# Design Review: A Minibinder Against a Histone-Like Protein

Target, a histone-like protein from Micrococcales: MHAMAGLPLRHLCGYALGSRDRTGLLWRERTRVNKADLVDALEHRIGGKKAAADAIEAVFDVIIREVAAGGKVGITGFGTFERVDRAARTGRNPRTGESVRIESTAVPKFRPGTAFKMYVAEPETLPKSGPAAARAAAGTAAEVRSRAEATIRANKAKRKAGKNA

Starting binder: SSDEVVAIVALVLEKEPLSAKQIISFLRKLLEENPDVSKEGKVEIAILVEAKYMMSDESEKVQDGLDKLFAEFSKN

This is the structural model for those sequences.
Amino acid sequence: MHAMAGLPLRHLCGYALGSRDRTGLLWRERTRVNKADLVDALEHRIGGKKAAADAIEAVFDVIIREVAAGGKVGITGFGTFERVDRAARTGRNPRTGESVRIESTAVPKFRPGTAFKMYVAEPETLPKSGPAAARAAAGTAAEVRSRAEATIRANKAKRKAGKNA
Amino acid sequence: SSDEVVAIVALVLEKEPLSAKQIISFLRKLLEENPDVSKEGKVEIAILVEAKYMMSDESEKVQDGLDKLFAEFSKN
């Protein structure tokens, strides 16, 4: 490998080490991500651009249709989509003082999960690898119990070993 | 230590569902007794609790309680 790999690329790689912090948090030049950008980000995982696009479109279509029907779509570690109905009411025209009828309406609402809010407030808590919204205790109730008990047992054994040392 | 605390939360959530007040009271006591729980451990707890209560009528109360609770312990 000639000088290009040793000098300018290494300095650019050193820049890239610093730029992750800057591009990831404060100095990102690109602040808007559209659907095409989401497709590009998924393409490698899904096995094709068309398949990734179809998947993204299907996810949003299901969310829209479920919420429009009055359902609730909850995604652990991300948030909840739901329909909020506002009852008809009587208001007052501030110019004339006359009573006016305000008709009922329905709107979609997204309520971000606590973990999502914590990630936004403190991005350093994002996992270095793996999905940000993955459930830590995934699996059946029995598998969750077994993992929890094994963790507690292992920590108890460490305490006993420390006492005897 | 954060692993042990997260494991305890997972076990409690596996039992019968607690009310919003009950789960927040439990978590407060747990965090008071374990002040060294990392920020990452707190995120893990939030994900576990959210998964349990997301479709519950009390989900908003639980989320509000978690937000307040973790704000109180963020300086540890």

All structures and binding effects described here are computed estimates, not measurements, and would need experimental confirmation.

## 1. E to Q at position 4, S to T at position 59

This double mutant was predicted to weaken binding, so the starting design remained the current lead. In the binder's helix 1, E4 had packed against the target's N155 and formed a salt bridge with R159; Q4 packed on T151 instead. In helix 4, S59 had hydrogen-bonded to the target's K72 and R111, while T59 only grazed K72. The loss of a charge facing R159 probably contributed, though the two edits cannot be separated.

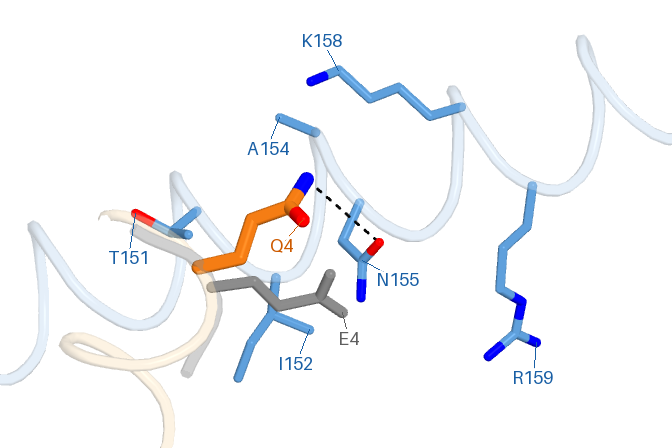
Close-up of E to Q at position 4, with the old side chain in gray, the new one in orange and target residues, including T151, N155 and R159, in blue. Throughout, dashed lines are the polar contacts of just the one model drawn; the text counts only contacts that most of the models share.

## 2. S to N at position 1

This edit was predicted to be tolerated, with binding about unchanged, and it was not carried forward. Position 1 lies in the loop ahead of helix 1, and neither S1 nor N1 held a steady contact with the target. Swapping one small polar residue for another where nothing is touched would be expected to matter little.

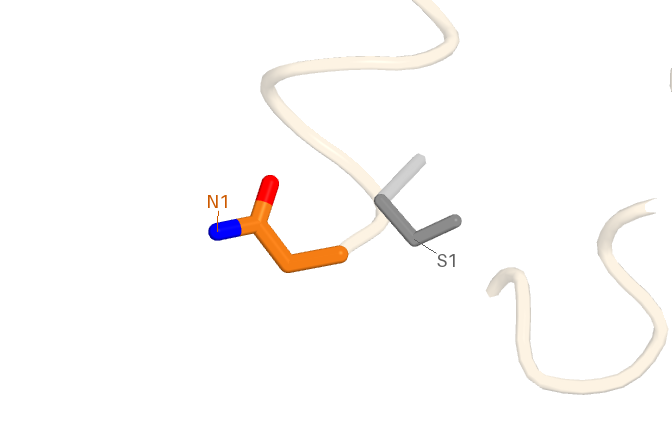
Close-up of S to N at position 1, where no target residue is near enough to be drawn.

## 3. M to Q at position 54, S to F at position 59

The calculation disfavored this pair, and the current lead stayed in place. M54, in helix 3, had packed on the target's G74, I75 and T76, and S59 had hydrogen-bonded to K72 and R111. The mutant's binding mode was not predicted with confidence, so its new contacts cannot be read. One likely factor is polarity: Q54 offers a less greasy surface to I75, and F59 cannot replace the hydrogen bonds of S59's side chain. The share of each edit is unknown.

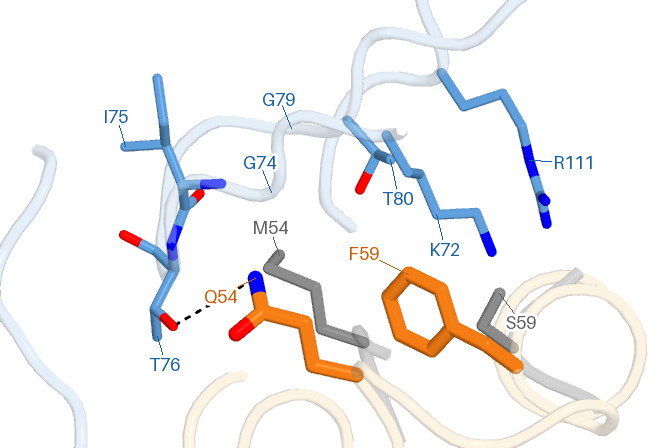
Close-up of M to Q at position 54 and S to F at position 59, with target residues including K72, G74, I75, T76 and R111.

## 4. M to Y at position 55, Q to D at position 63

Together these edits were predicted to be neutral, and the current lead was kept. In the loop after helix 3, Y55 still packed on the target's K72 and added a hydrogen bond to the backbone of G74. In helix 4, Q63 had packed on R111 and hydrogen-bonded to it and to the backbone of P112; D63 formed a salt bridge with R111 instead. Contacts from E44, E50 and A51 disappeared, which may have offset the gains.

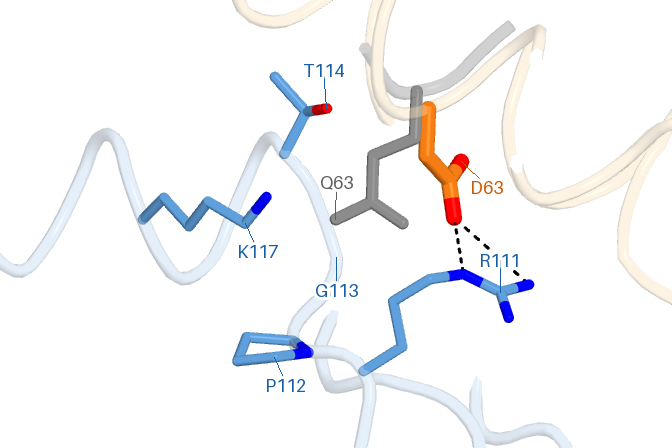
Close-up of Q to D at position 63, with target residues R111, P112, G113, T114 and K117.

## 5. D to Y at position 3

The predicted effect was negligible, and the edit was not adopted. D3, near the start of helix 1, had only brushed the target's T151. Y3 swung toward G139 and T140 but touched them just as lightly. A large aromatic ring gains little, it seems, where it finds no surface to pack against.

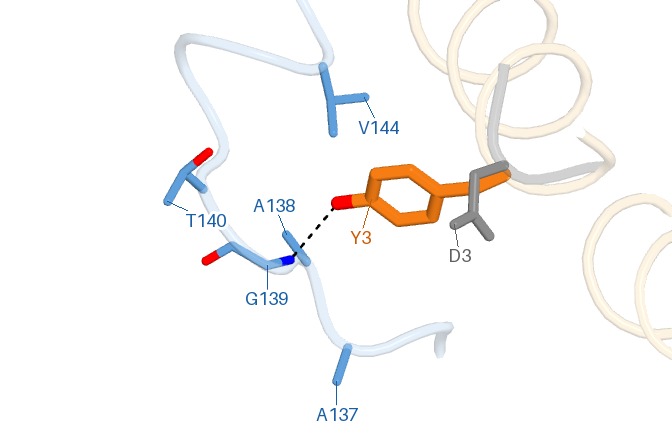
Close-up of D to Y at position 3, the old binder laid onto the new pose, with target residues including G139 and T140.

## 6. E to L at position 40, E to W at position 50

This mutant was predicted to be severely damaging, and the current lead did not change. Both positions are in helix 3: E40 had lightly touched the target's E124 and T125, and E50 had packed on G113. With both edits in place, no binding mode could be predicted reliably. The bulk of W50 may have been hard to accommodate beside G113, but L40 changed at the same time, so neither edit can be blamed alone.

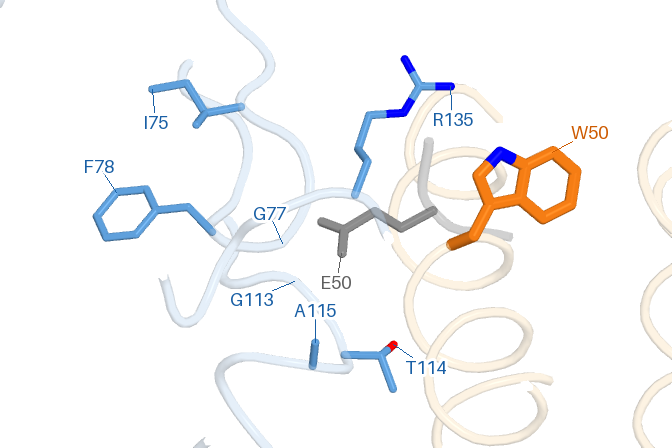
Close-up of E to W at position 50, the mutant laid onto the earlier pose, with target residues including G77, G113 and T114.

## 7. E to V at position 14

The calculation favored this edit, which was predicted to strengthen binding and became the current lead. E14, in helix 1, had packed on the target's R145 and paired with its charge. V14 gave that up and packed on A141 and V144. A small greasy side chain probably suits those two nonpolar neighbors better. Elsewhere in the binder, E60 gained a salt bridge with K109 and D64 one with R111, while S59 lost its hydrogen bond to R111.

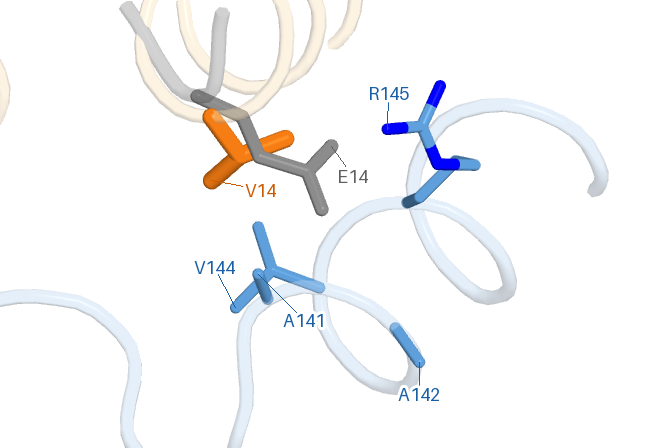
Close-up of E to V at position 14, with target residues A141, A142, V144 and R145.

## 8. E to K at position 4, L to I at position 11

This helix 1 pair was predicted to destabilize the complex, and the V14 design remained the current lead. K4 still packed on the target's N155, but its positive charge now sat near that of R159, where E4 had made a salt bridge. L11 had packed on R145, A148, E149 and I152; I11 kept only A148. Charge repulsion at position 4 is a plausible cause, with the thinner packing at position 11 a possible second one.

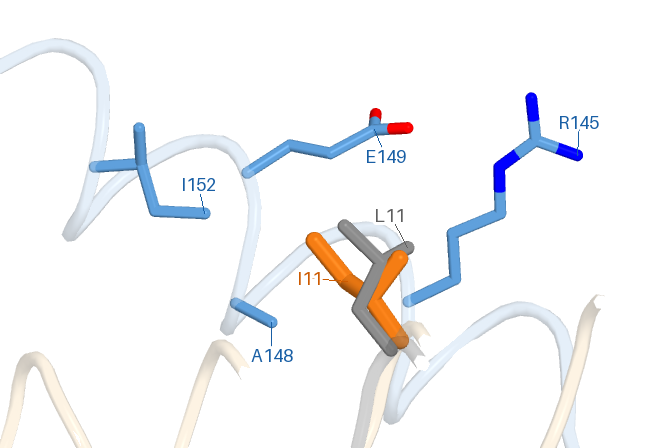
Close-up of L to I at position 11, with target residues R145, A148, E149 and I152.

## 9. E to K at position 60

This edit was predicted to be advantageous and was carried forward into a new current lead. E60, in helix 4, had formed salt bridges with the target's K109 and R111 while packing on R111. K60 kept the packing but lost both charge pairs. The contacts do not explain the gain: on charge alone, a lysine beside K109 and R111 would be expected to do worse.

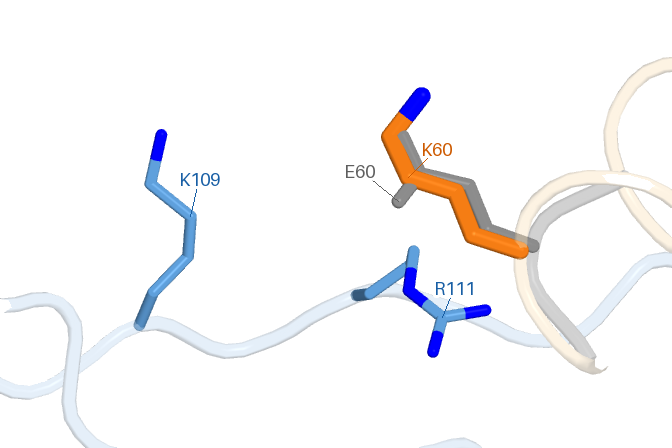
Close-up of E to K at position 60, with target residues K109 and R111.

## 10. D to E at position 3, Q to N at position 63

The pair was predicted to weaken binding, so the K60 design stayed as the current lead. In that lead, D3 packed on the target's T151 and hydrogen-bonded to N155; E3 only skimmed T151. Q63 had packed on R111 and hydrogen-bonded to it and to the backbone of P112, whereas N63 was left with a faint touch on T114. The shorter N63 side chain may simply not have reached R111, but E3 could have contributed too.

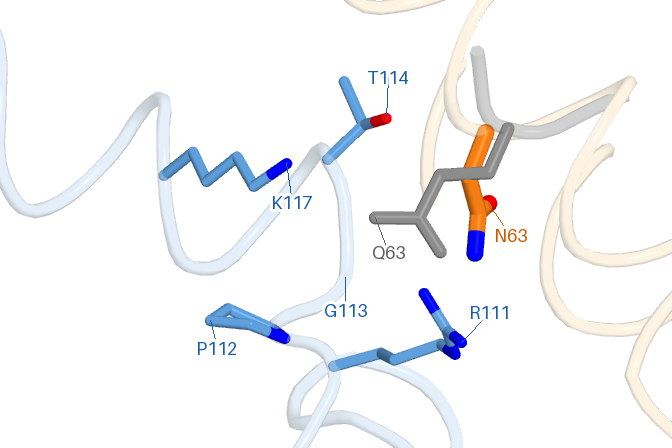
Close-up of Q to N at position 63, with target residues R111, P112, G113, T114 and K117.

## 11. F to L at position 70

This single edit was predicted to be highly damaging, and the current lead was retained. F70, in helix 4, had packed on the target's T114 and M118. With L70, the prediction no longer settled on a trustworthy binding mode. Leucine is also greasy, so the missing size and aromatic ring are the likelier reasons for the large loss.

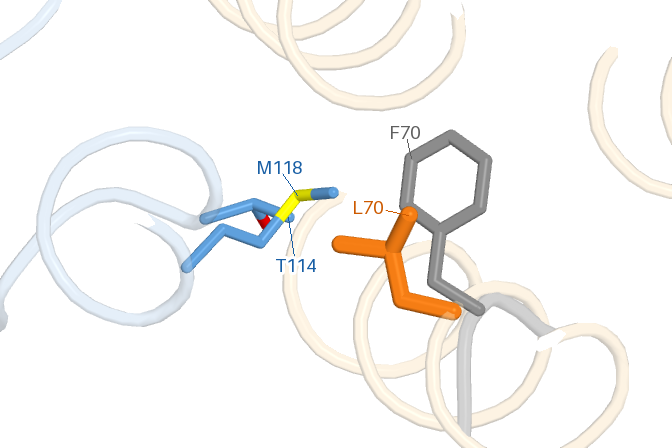
Close-up of F to L at position 70, the mutant laid onto the earlier pose, with target residues T114 and M118.

## 12. S to H at position 1, K to E at position 42

These two edits were predicted to destabilize the complex strongly, and neither was kept. S1 had hydrogen-bonded to the target's N155 in the current lead, and K42, in helix 3, had barely reached M118. The mutant's placement on the target was too uncertain to interpret. Such modest contacts do not account for so large a drop, and the pair leaves the responsible edit unidentified.

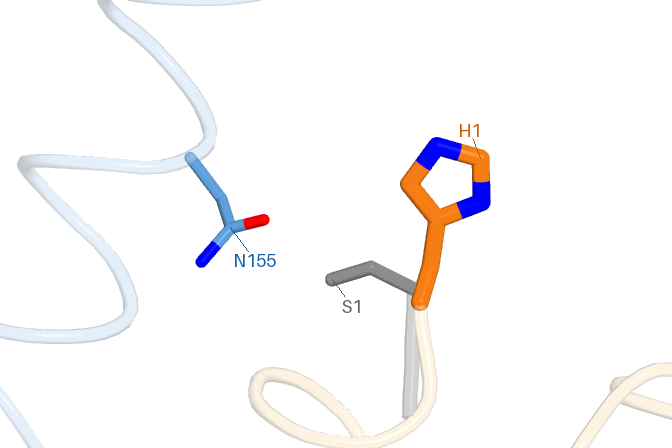
Close-up of S to H at position 1, the mutant laid onto the earlier pose, with target residue N155.

## 13. S to N at position 1, L to Q at position 66

This combination was predicted to strengthen binding, and both edits entered the new current lead. Yet the visible contacts shrank. S1's hydrogen bond to the target's N155 became a passing touch from N1, and L66, in helix 4, went from packing on T114 to a slight contact as Q66. A46 also stopped packing on A115. The contacts therefore give no reason for the gain, and the credit belongs to the pair.

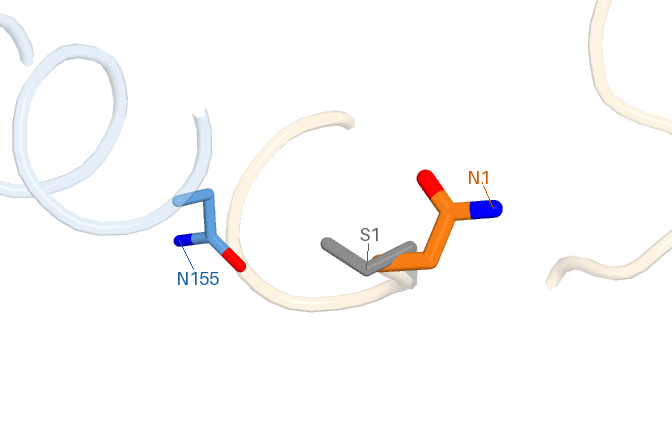
Close-up of S to N at position 1, with target residue N155.

## 14. E to G at position 40

This edit was predicted to be very damaging, leaving the current lead untouched. E40, in helix 3, had made only light contact with the target's E124 and T125. G40 has no side chain to offer, and the binding mode could no longer be predicted with confidence. The lost contact was too slight to explain the size of the effect.

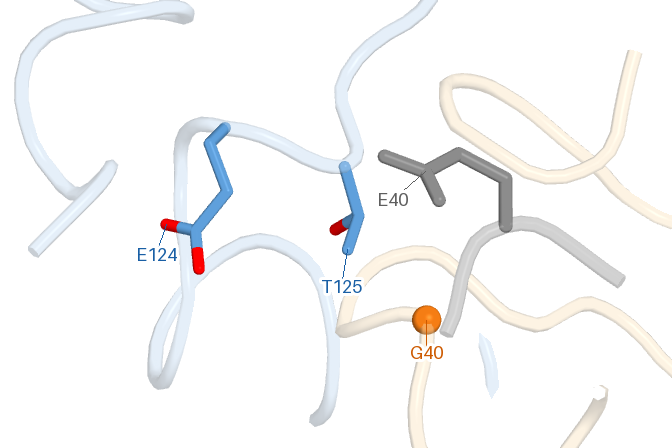
Close-up of E to G at position 40, the mutant laid onto the earlier pose, with target residues E124 and T125.

## 15. D to K at position 3, E to I at position 4

The calculation disfavored this pair, and the current lead was unchanged. K3 touched the target's T151 as faintly as D3 had. E4 had packed on I152 and N155 and formed a salt bridge with R159; I4 packed on N155 alone. The missing negative charge opposite R159 is a reasonable explanation, although K3 may have played a part.

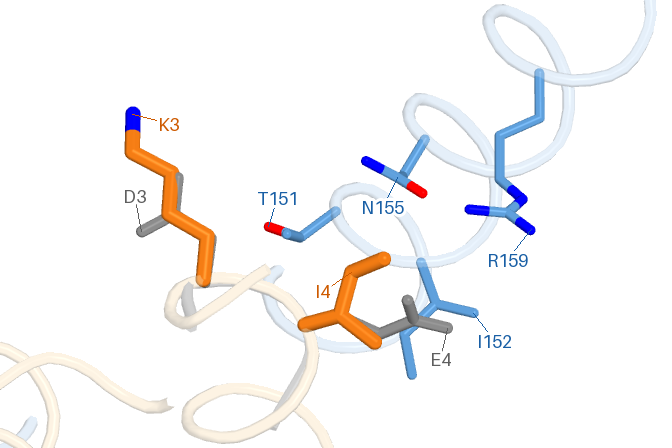
Close-up of D to K at position 3 and E to I at position 4, with target residues T151, I152, N155 and R159.

## 16. D to L at position 67

This edit was predicted to be tolerated, with no clear gain or loss, and it was not carried forward. D67, in helix 4, had hydrogen-bonded to the target's T114 and formed a salt bridge with K117. L67 packed on T114 instead. New contacts from E50 and Q63 may have helped balance the lost polar ones, while F70 no longer packed on T114.

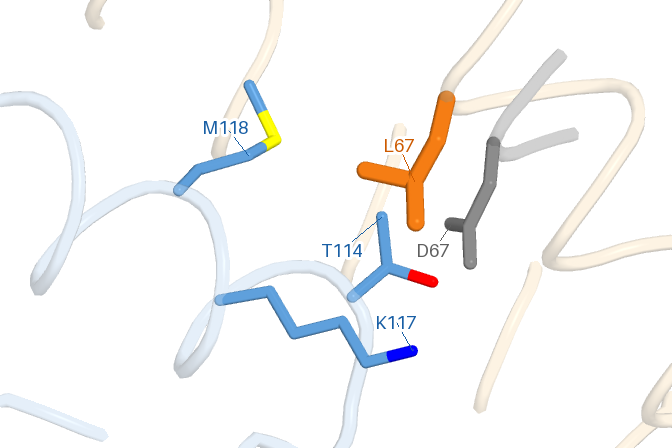
Close-up of D to L at position 67, with target residues T114, K117 and M118.

## 17. K to I at position 39, E to D at position 40

Together these edits were predicted to be severely destabilizing, and the current lead held. K39, in helix 3, had packed on the target's E122 and T125 and formed salt bridges with E122 and E124. Neighboring E40 had touched E124 and T125 only lightly. No dependable pose emerged for the mutant. I39 cannot pair with those two acids, which may matter here, but D40 prevents a clean attribution.

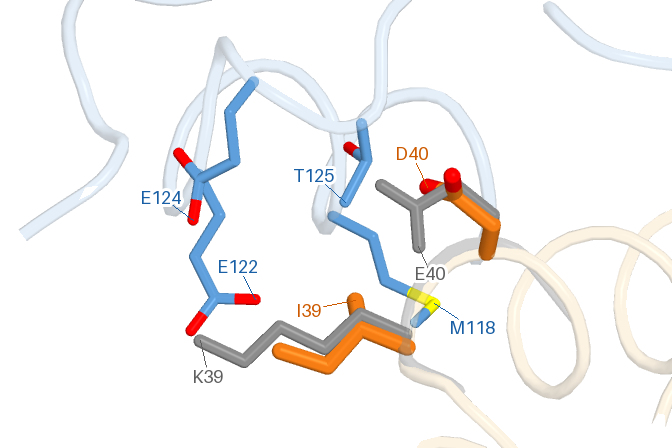
Close-up of K to I at position 39 and E to D at position 40, the mutant laid onto the earlier pose, with target residues including E122, E124 and T125.

## 18. E to K at position 4

On its own, this edit was predicted to weaken binding, and the current lead stood. E4 had packed on the target's I152 and N155 and formed a salt bridge with R159. K4 kept no steady contact, and nearby A7 and L11 lost some of theirs. Like charges on K4 and R159 would be expected to repel.

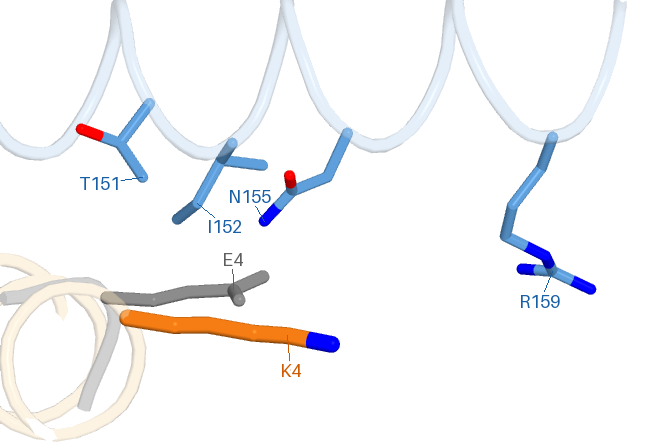
Close-up of E to K at position 4, with target residues T151, I152, N155 and R159.

The overall best design was the one from mutant 13, carrying N1, V14, K60 and Q66, and it was predicted to bind far better than the starting binder.

Final binder: NSDEVVAIVALVLVKEPLSAKQIISFLRKLLEENPDVSKEGKVEIAILVEAKYMMSDESKKVQDGQDKLFAEFSKN

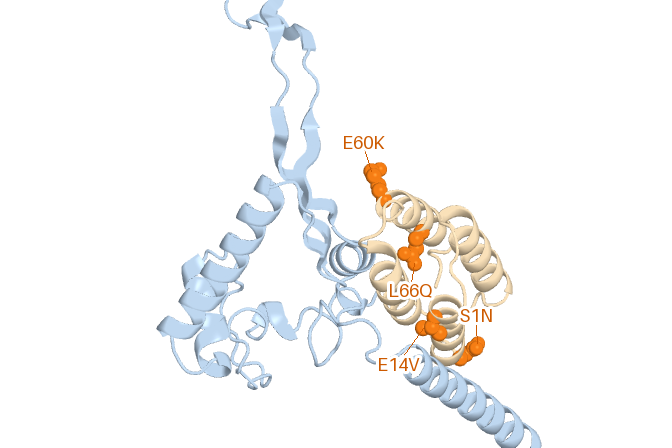
The whole final complex, with the target in pale blue, the binder in pale orange and the side chains that differ from the start as orange spheres.

## What this target wants from a binder

The predictions favor an acid at position 4, facing R159 on the target. Lysine alone weakened predicted binding there, and mutants carrying Q or I at that position also fared worse, though alongside other edits. Further along helix 1, a small greasy residue at position 14 suits A141 and V144 better than glutamate did.

Position 70 calls for phenylalanine against T114 and M118; leucine was not enough. E40 should be left alone: glycine there was very damaging, for reasons the contacts do not show. K39, opposite E122 and E124, is also best kept, though it was tested only together with a change at position 40. M54 and S59 deserve similar caution, since their edits were never tested singly.

Some positions are more forgiving. D3 accepted tyrosine and D67 accepted leucine, each with little predicted change. Q63 accepted aspartate alongside Y55, whereas the mutant with N63 and E3 did worse, so a side chain that engages R111 looks sensible. Lysine at position 60 is favored despite its positively charged neighbors, and N1 with Q66 is favored as a pair; neither gain is explained by the contacts. The broader lesson is to match charge at R159, keep the greasy and aromatic packing, and not judge an edit by its contacts alone.